Researcher: How does a binder cover exposed hydrophobic side chains when acidic residues and loop backbone lie right beside them, needing polar partners? That is the problem at this site on a lysozyme inhibitor LprI family protein from Methylophaga.

The target sequence is: MRKTVLVMMGMGLISSIAHAESETHPCQSASDEKSMYDCLQQELKQAETKLSDVYDRLETRYKEDASELMDNPSQADYLAKAQDAWHQYRQTSCDFETYESRTGTGFGSIYTACLLEKTQQRTNYLQWFVDNP

The starting minibinder, 94 residues long, is: MSELARYLRRYQESFDRYAQRREALVNANLEAVETYLQFLNQQLIELLNVLLAGRDSDADSREYQELKRLFYRLAKQISDAEIQFRERRRQQQQ

Backbone model:
Amino acid sequence: MRKTVLVMMGMGLISSIAHAESETHPCQSASDEKSMYDCLQQELKQAETKLSDVYDRLETRYKEDASELMDNPSQADYLAKAQDAWHQYRQTSCDFETYESRTGTGFGSIYTACLLEKTQQRTNYLQWFVDNP
Amino acid sequence: MSELARYLRRYQESFDRYAQRREALVNANLEAVETYLQFLNQQLIELLNVLLAGRDSDADSREYQELKRLFYRLAKQISDAEIQFRERRRQQQQ
């Protein structure tokens, strides 16, 4: 039989190195303010979709638990309240954090980057509960 | 030496010169002011890219937090410069 099966073992190490570098520059092709803003807006939409998916998985789980236990308020109720509070926190915190740059040309990118960072932090926080039922 | 540490040292060394350059532009013509603002905006984009690259793995590091502080200081300098020169730029547009 042909001996073509084992020639590519070295590519696994290259993949490990490439993985580390691939996490370094999500908008690295953006070389001006307009392209940076457009990239960050796209990244924010993706992050918000991921957050929504993680939240919906938790909501579904906790509503199923609540239905069986007949809890009121349920863990799903507290999750919904926490998410509403977080949404207000994201808005007001980014208003505060970016205040001194609000009249500058790059403000759209600065504000969007703030929203993106907080959205990813929230997603990571909720993901732990998905992973540790 | 981490990549973030090299960036931090570079920007720390440059940062005091940004304020001195703005002070030198108080009586400069509009073209010099616009060149300075364009330079600062380019530095902001470069620094933002550095922060985006480091956010997942290095966000808790001292170097990342110091670079984030410098990023907001640079953003403030741009905003202050644009306010300071606003009337001069507006009159030129008439």

Modeller: All structures and binding outcomes here are computed, not measured. Binder helix 2 lays Leu44, Leu48 and Leu52 against target Ile110, Met36 and Leu40. On helix 3, binder Lys68 and Tyr72 engage target Glu97, while binder Ser79 and Glu82 hydrogen-bond to the target loop at Thr103 and Thr105.

Researcher: In the first trial, is Ala75Asp/Ile83Ser a gain-of-affinity change to the binder?

Modeller: No, predicted affinity falls sharply. Both positions are on helix 3, where Ala75 grazes target Ser101 and Ile110, and Ile83 grazes target Thr103. The variant cannot be placed reliably on the target. A carboxylate beside hydrophobic Ile110 may be costly, but the two substitutions are not separated.

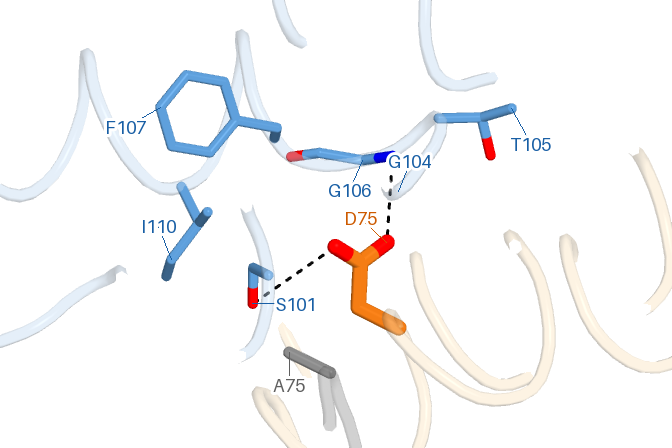
Binder Ala75Asp near target Ser101 and Ile110, with the old side chain gray, the new one orange and target residues blue. Throughout, dashed lines are the polar contacts of just the one model drawn; a bond that most other predictions lack is treated as absent in the text.

Researcher: Should Ala32Asp/Gly54Tyr be considered a gain-of-binding variant?

Modeller: Yes, it gains predicted binding and becomes the parent, the design that subsequent substitutions build on. On helix 2, Tyr54 reaches target Glu23, where glycine had no lasting contact. Binder position 32 stays out of the interface. The binder also shifts, letting its Gln42 and Asn49 hydrogen-bond to the backbone of target Ser31 and Ala30. The added ring, the shift or both could explain the gain.

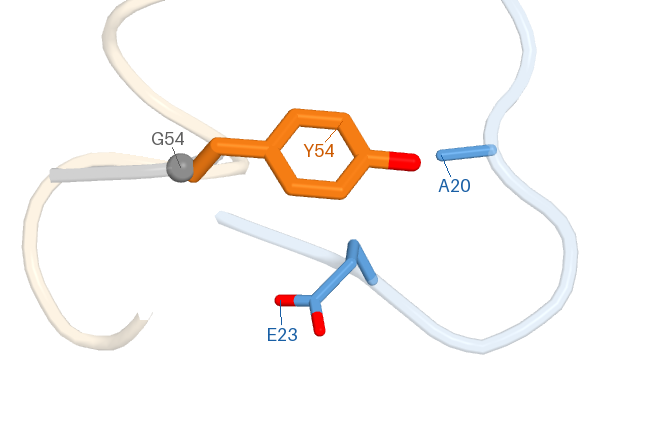
Binder Gly54Tyr near target Ala20 and Glu23, with the old binder laid onto the new pose.

Researcher: Glu3Tyr/Arg55Ala: good idea or bad idea for binding?

Modeller: Bad idea; predicted binding drops. Arg55 on helix 2 lies against target Glu117 and hydrogen-bonds to target Gln120, which alanine only brushes. On helix 1, Tyr3 adds just a glancing contact with target Glu21. The binder moves, losing the backbone bonds made by its Gln42 and Asn49. Losing arginine's reach is a plausible cause, though not an isolated one.

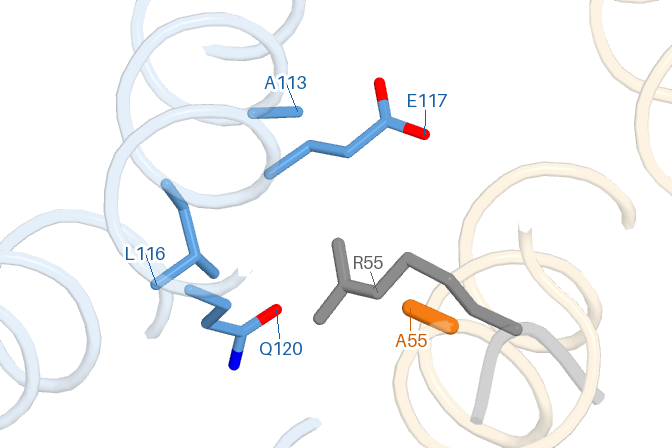
Binder Arg55Ala near target Glu117 and Gln120.

Researcher: Is Tyr18Phe/Ile78Gln a gain-of-affinity pair?

Modeller: Yes, modelled affinity improves, making this the parent. Position 18 on helix 1 has no stable target contact either way. Neither does Ile78 on helix 3, but Gln78 rests against target Gly104 and Thr105 and hydrogen-bonds to the Gly106 backbone. An amide suits exposed peptide groups, which may outweigh the contacts that binder Gln42, Leu44 and Ile45 lose as the pose adjusts.

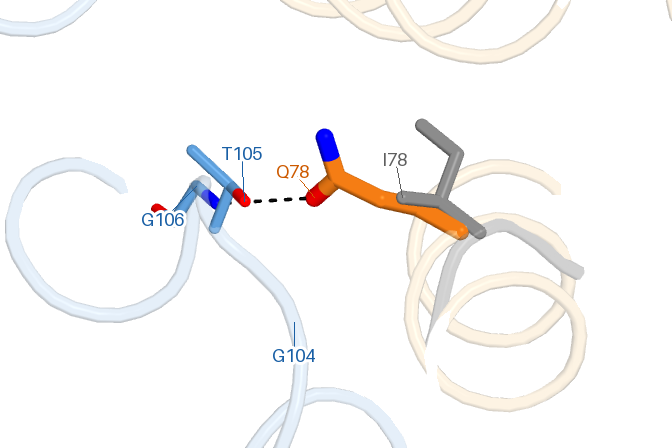
Binder Ile78Gln beside target Gly104, Thr105 and Gly106.

Researcher: Should Tyr72Thr/Lys76His count as a gain-of-binding variant?

Modeller: No, it is predicted to lose binding heavily. On the parent's helix 3, Tyr72 hydrogen-bonds to target Glu97 and lies against it and Ile110, while Lys76 leans on target Glu100. The variant has no dependable pose, so I can only infer that the shorter side chains fail to maintain those contacts.

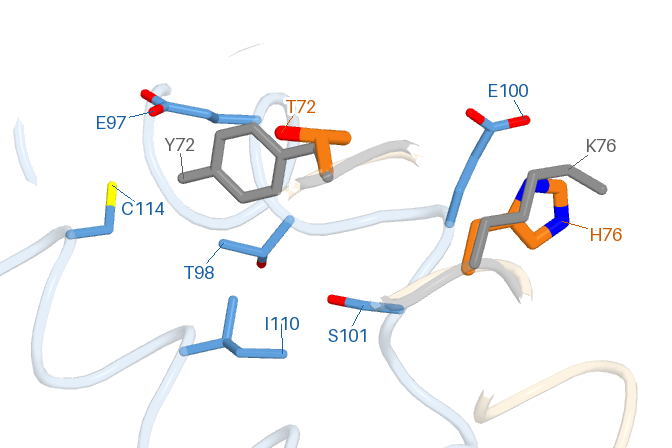
Binder Tyr72Thr/Lys76His laid onto the parent's pose, near target Glu97, Glu100 and Ile110.

Researcher: Is Arg9Ala/Tyr72Arg a good or bad idea for binding?

Modeller: Bad idea; computed binding drops. Position 9 on helix 1 stays off the interface. Arginine might seem suited to an acidic patch, yet Arg72 only skims target Glu97 and Glu100, without tyrosine's hydrogen bond or packing. The binder shifts, and its Lys68 loses the salt bridge to Glu97, although its Ser79 gains contacts with target Thr103.

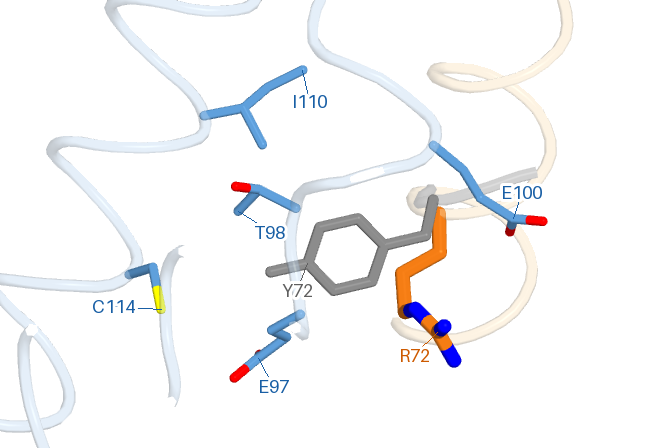
Binder Tyr72Arg near target Glu97, Glu100 and Ile110.

Researcher: Does Asn49Leu/Lys76Tyr bring a gain of affinity?

Modeller: No, it greatly reduces predicted affinity. Asn49 on helix 2 touches and hydrogen-bonds to target His25. Leu49 bonds to that histidine through its own backbone and sits against target Cys27 and Met36. Tyr76 contacts target Glu100, as lysine did. Binder Tyr72 loses its contact with target Ile110, which may matter, but binder Ala53 and Ser79 gain interactions. The contacts do not readily explain so large a loss.

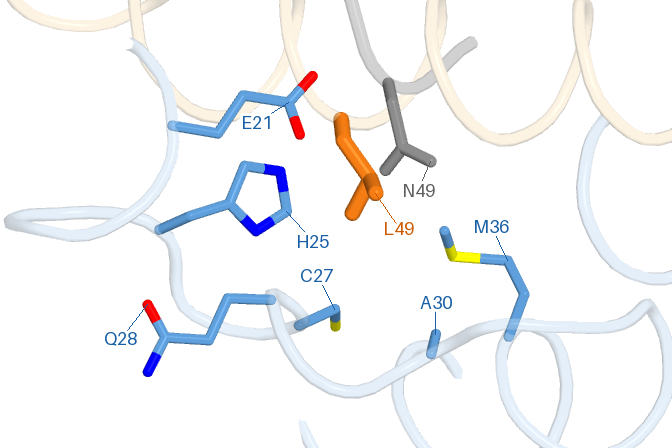
Binder Asn49Leu near target His25, Cys27 and Met36.

Researcher: Should Tyr72Arg alone be considered a gain-of-binding variant?

Modeller: No, it loses predicted binding. Arg72 again hardly reaches target Glu97 and Glu100, and the shifted binder again loses the bridge from its Lys68 to Glu97. Binder Glu82 also gives up its packing and backbone bond with target Thr105. This trial isolates position 72, suggesting that a complementary charge cannot replace tyrosine's ring and hydroxyl.

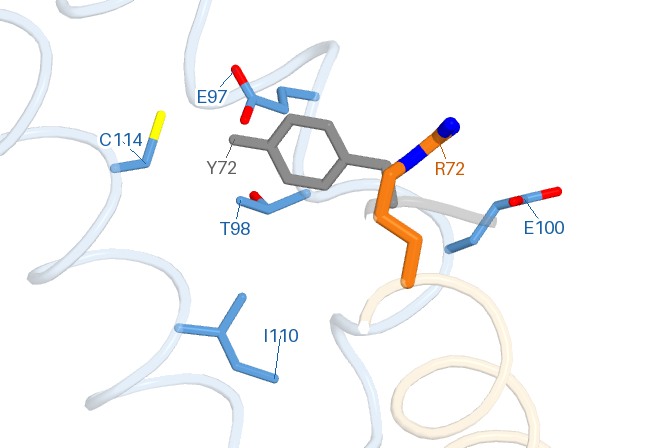
Binder Tyr72Arg with target Glu97, Thr98, Glu100 and Ile110.

Researcher: Asn49Lys: good idea or bad idea?

Modeller: Good idea; predicted affinity rises greatly, and this becomes the parent. Where asparagine engaged target His25, Lys49 lies along target Gln28, Ala30 and Met36. It hydrogen-bonds to the backbone of Gln28 and Ala30, and its own backbone bonds to Gln28. Nearby, binder Leu52 moves from target His25 to Leu40, and binder Ala53 meets His25. Lysine probably fits because its long hydrocarbon stem can pack while its amine reaches the loop's carbonyls.

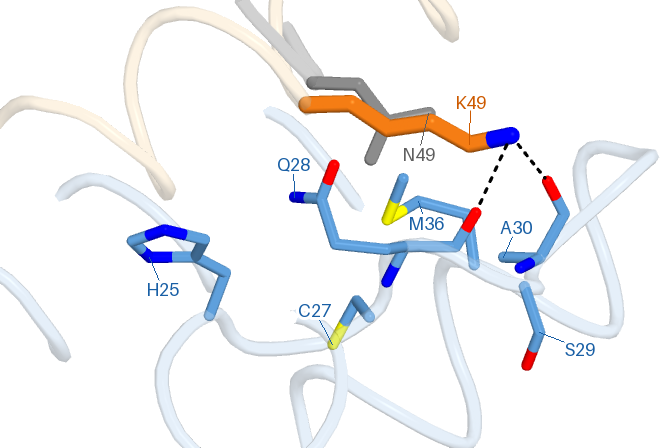
Binder Asn49Lys near target Gln28, Ala30 and Met36.

Researcher: Is Asn41Asp/Glu82Tyr a gain-of-affinity change?

Modeller: No, it reduces modelled affinity. On helix 2, Asp41 turns a marginal contact with target Thr105 into a hydrogen bond, and binder Gln78 gains one there too. On helix 3, however, Tyr82 merely rests on Thr105, losing glutamate's bonds to its side chain and backbone and the contact with target Gly104. Those losses may outweigh the gains, though Asp41 could also contribute to the drop.

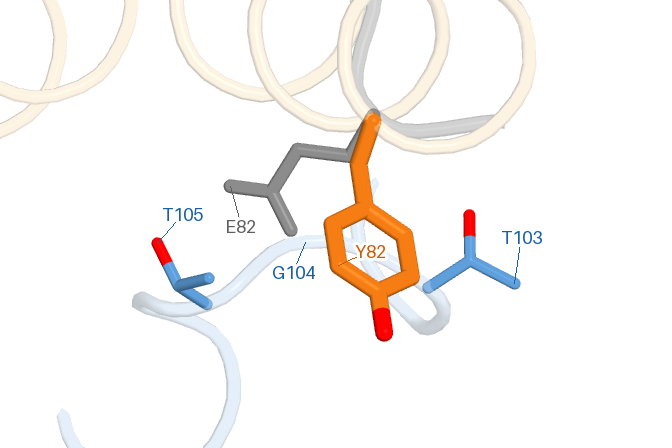
Binder Glu82Tyr beside target Thr103, Gly104 and Thr105.

Researcher: Should Arg17Ala be considered a gain-of-binding variant?

Modeller: No, the predicted effect is neutral, so the parent stays. Neither side chain at this helix 1 position makes a persistent target contact.

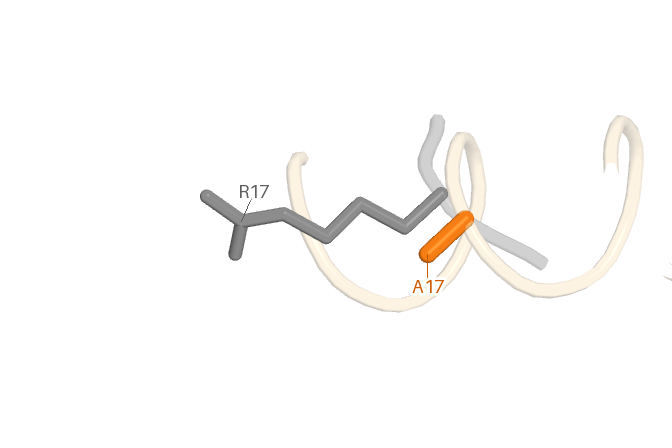
Binder Arg17Ala, with no target residue close enough to be drawn.

Researcher: Leu70Val/Ser79Ala: good or bad for binding?

Modeller: Neither, really. Computed binding holds steady, and the pair is not kept. On helix 3, position 70 stays clear of the target. Ala79 preserves serine's contact with target Ser101 but lacks the hydroxyl that bonds to target Thr103. Binder Gln78 also loses its hold on target Gly104 and Gly106. These interactions appear dispensable here, which cautions against crediting the earlier gain to the Gly106 bond alone.

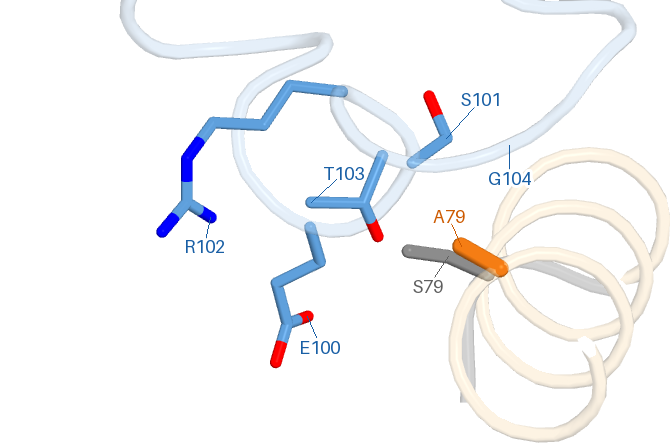
Binder Ser79Ala near target Ser101 and Thr103.

Researcher: Is Glu82Asp a gain-of-affinity substitution?

Modeller: No, predicted affinity is essentially unchanged, and the parent keeps glutamate. Aspartate gives up packing against target Thr105, but still touches target Gly104 and bonds to the Thr105 side chain and backbone. The carboxylate seems to matter more than the length.

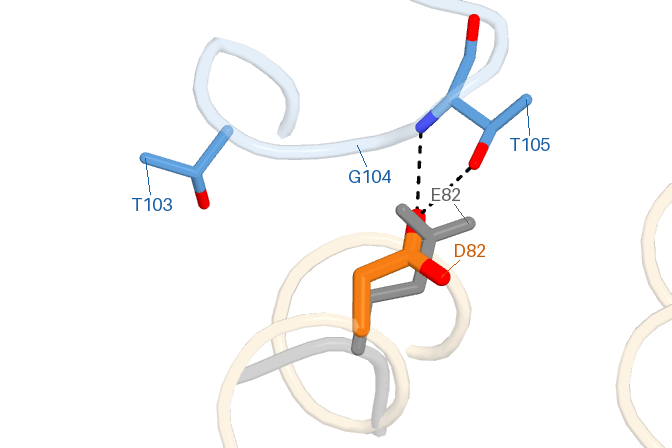
Binder Glu82Asp beside target Gly104 and Thr105.

Researcher: Should Tyr72Ile count as a gain-of-binding variant?

Modeller: No, it loses modelled binding. Isoleucine only grazes target Glu97, with no hydrogen bond and no packing against target Ile110. Binder Lys68 loses its Glu97 salt bridge, and binder Gln78 its contact with target Gly104. Hydrophobicity alone appears insufficient, and tyrosine may also help hold the neighbouring bridge in place.

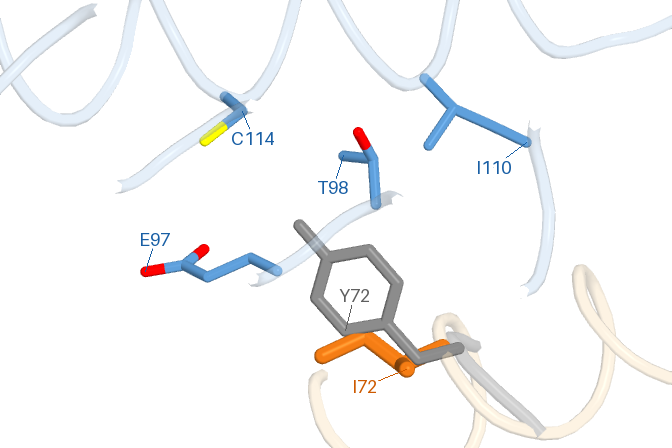
Binder Tyr72Ile near target Glu97 and Ile110.

Researcher: Tyr64Arg/Glu82Gln: good idea or bad idea?

Modeller: Bad idea; binding is expected to drop. On helix 3, Arg64 forms a salt bridge with target Glu117, where tyrosine had no lasting contact. Gln82 still touches and hydrogen-bonds to target Thr105, but loses the bond to its backbone and the contact with target Gly104. A neutral amide may hold this loop less well than a carboxylate, although the trial does not separate the substitutions.

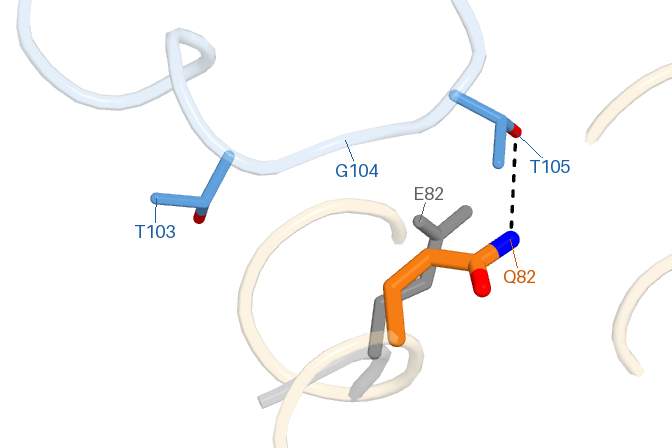
Binder Glu82Gln beside target Gly104 and Thr105.

Researcher: Is Ser14Arg/Arg17Ala a gain-of-affinity pair?

Modeller: No, computed affinity is about the same, and the parent stands. The pair moves a positive charge along helix 1, between positions that engage the target neither before nor after.

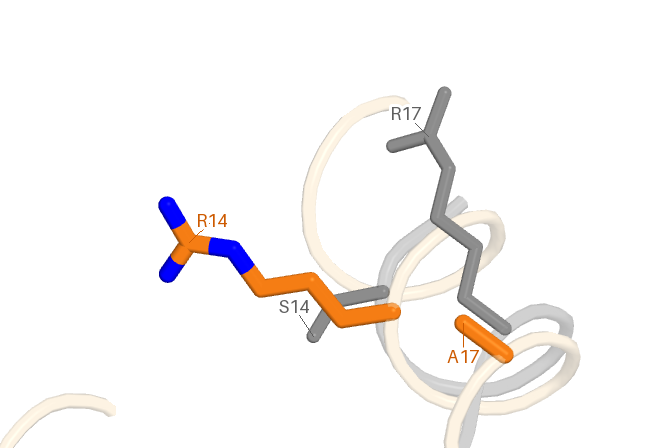
Binder Ser14Arg/Arg17Ala, with no target residue close enough to be drawn.

Researcher: Which design comes out best overall?

Modeller: The one carrying Tyr18Phe/Ala32Asp/Asn49Lys/Gly54Tyr/Ile78Gln. It is predicted to bind far better than the starting design, with a confidently modelled interface.

Its sequence is: MSELARYLRRYQESFDRFAQRREALVNANLEDVETYLQFLNQQLIELLKVLLAYRDSDADSREYQELKRLFYRLAKQQSDAEIQFRERRRQQQQ

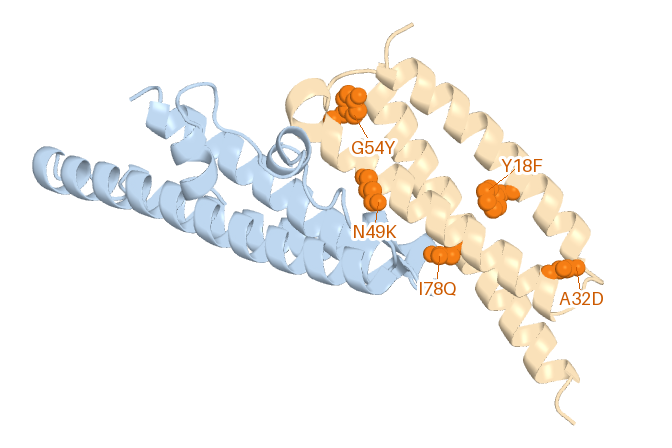
The whole final complex, with the target pale blue, the binder pale orange and side chains that differ from the start as orange spheres.

Researcher: What does this target want from a binder?

Modeller: The predictions favor hydrophobic packing flanked by polar groups that reach loop backbone. Binder Leu48, Leu52 and Phe71 cover target Met36, Leu40 and Ile110, though no trial varies them. The clearest preferences are lysine at binder position 49, reaching the backbone of target Gln28 and Ala30, and tyrosine at 72, spanning target Glu97 and Ile110 beside the salt bridges of binder Lys68. At binder position 82, either carboxylate serves target Thr105. Binder Tyr54, Arg55 and Gln78 are also favored, but only on evidence from paired substitutions.

The predictions disfavor arginine or isoleucine at binder position 72. With less certainty about the individual cause, they also argue against threonine there, aspartate at 75, leucine at 49, replacing Lys76 and removing the acid at 82. Changes at binder positions 14 and 17, away from the interface, offer no predicted gain.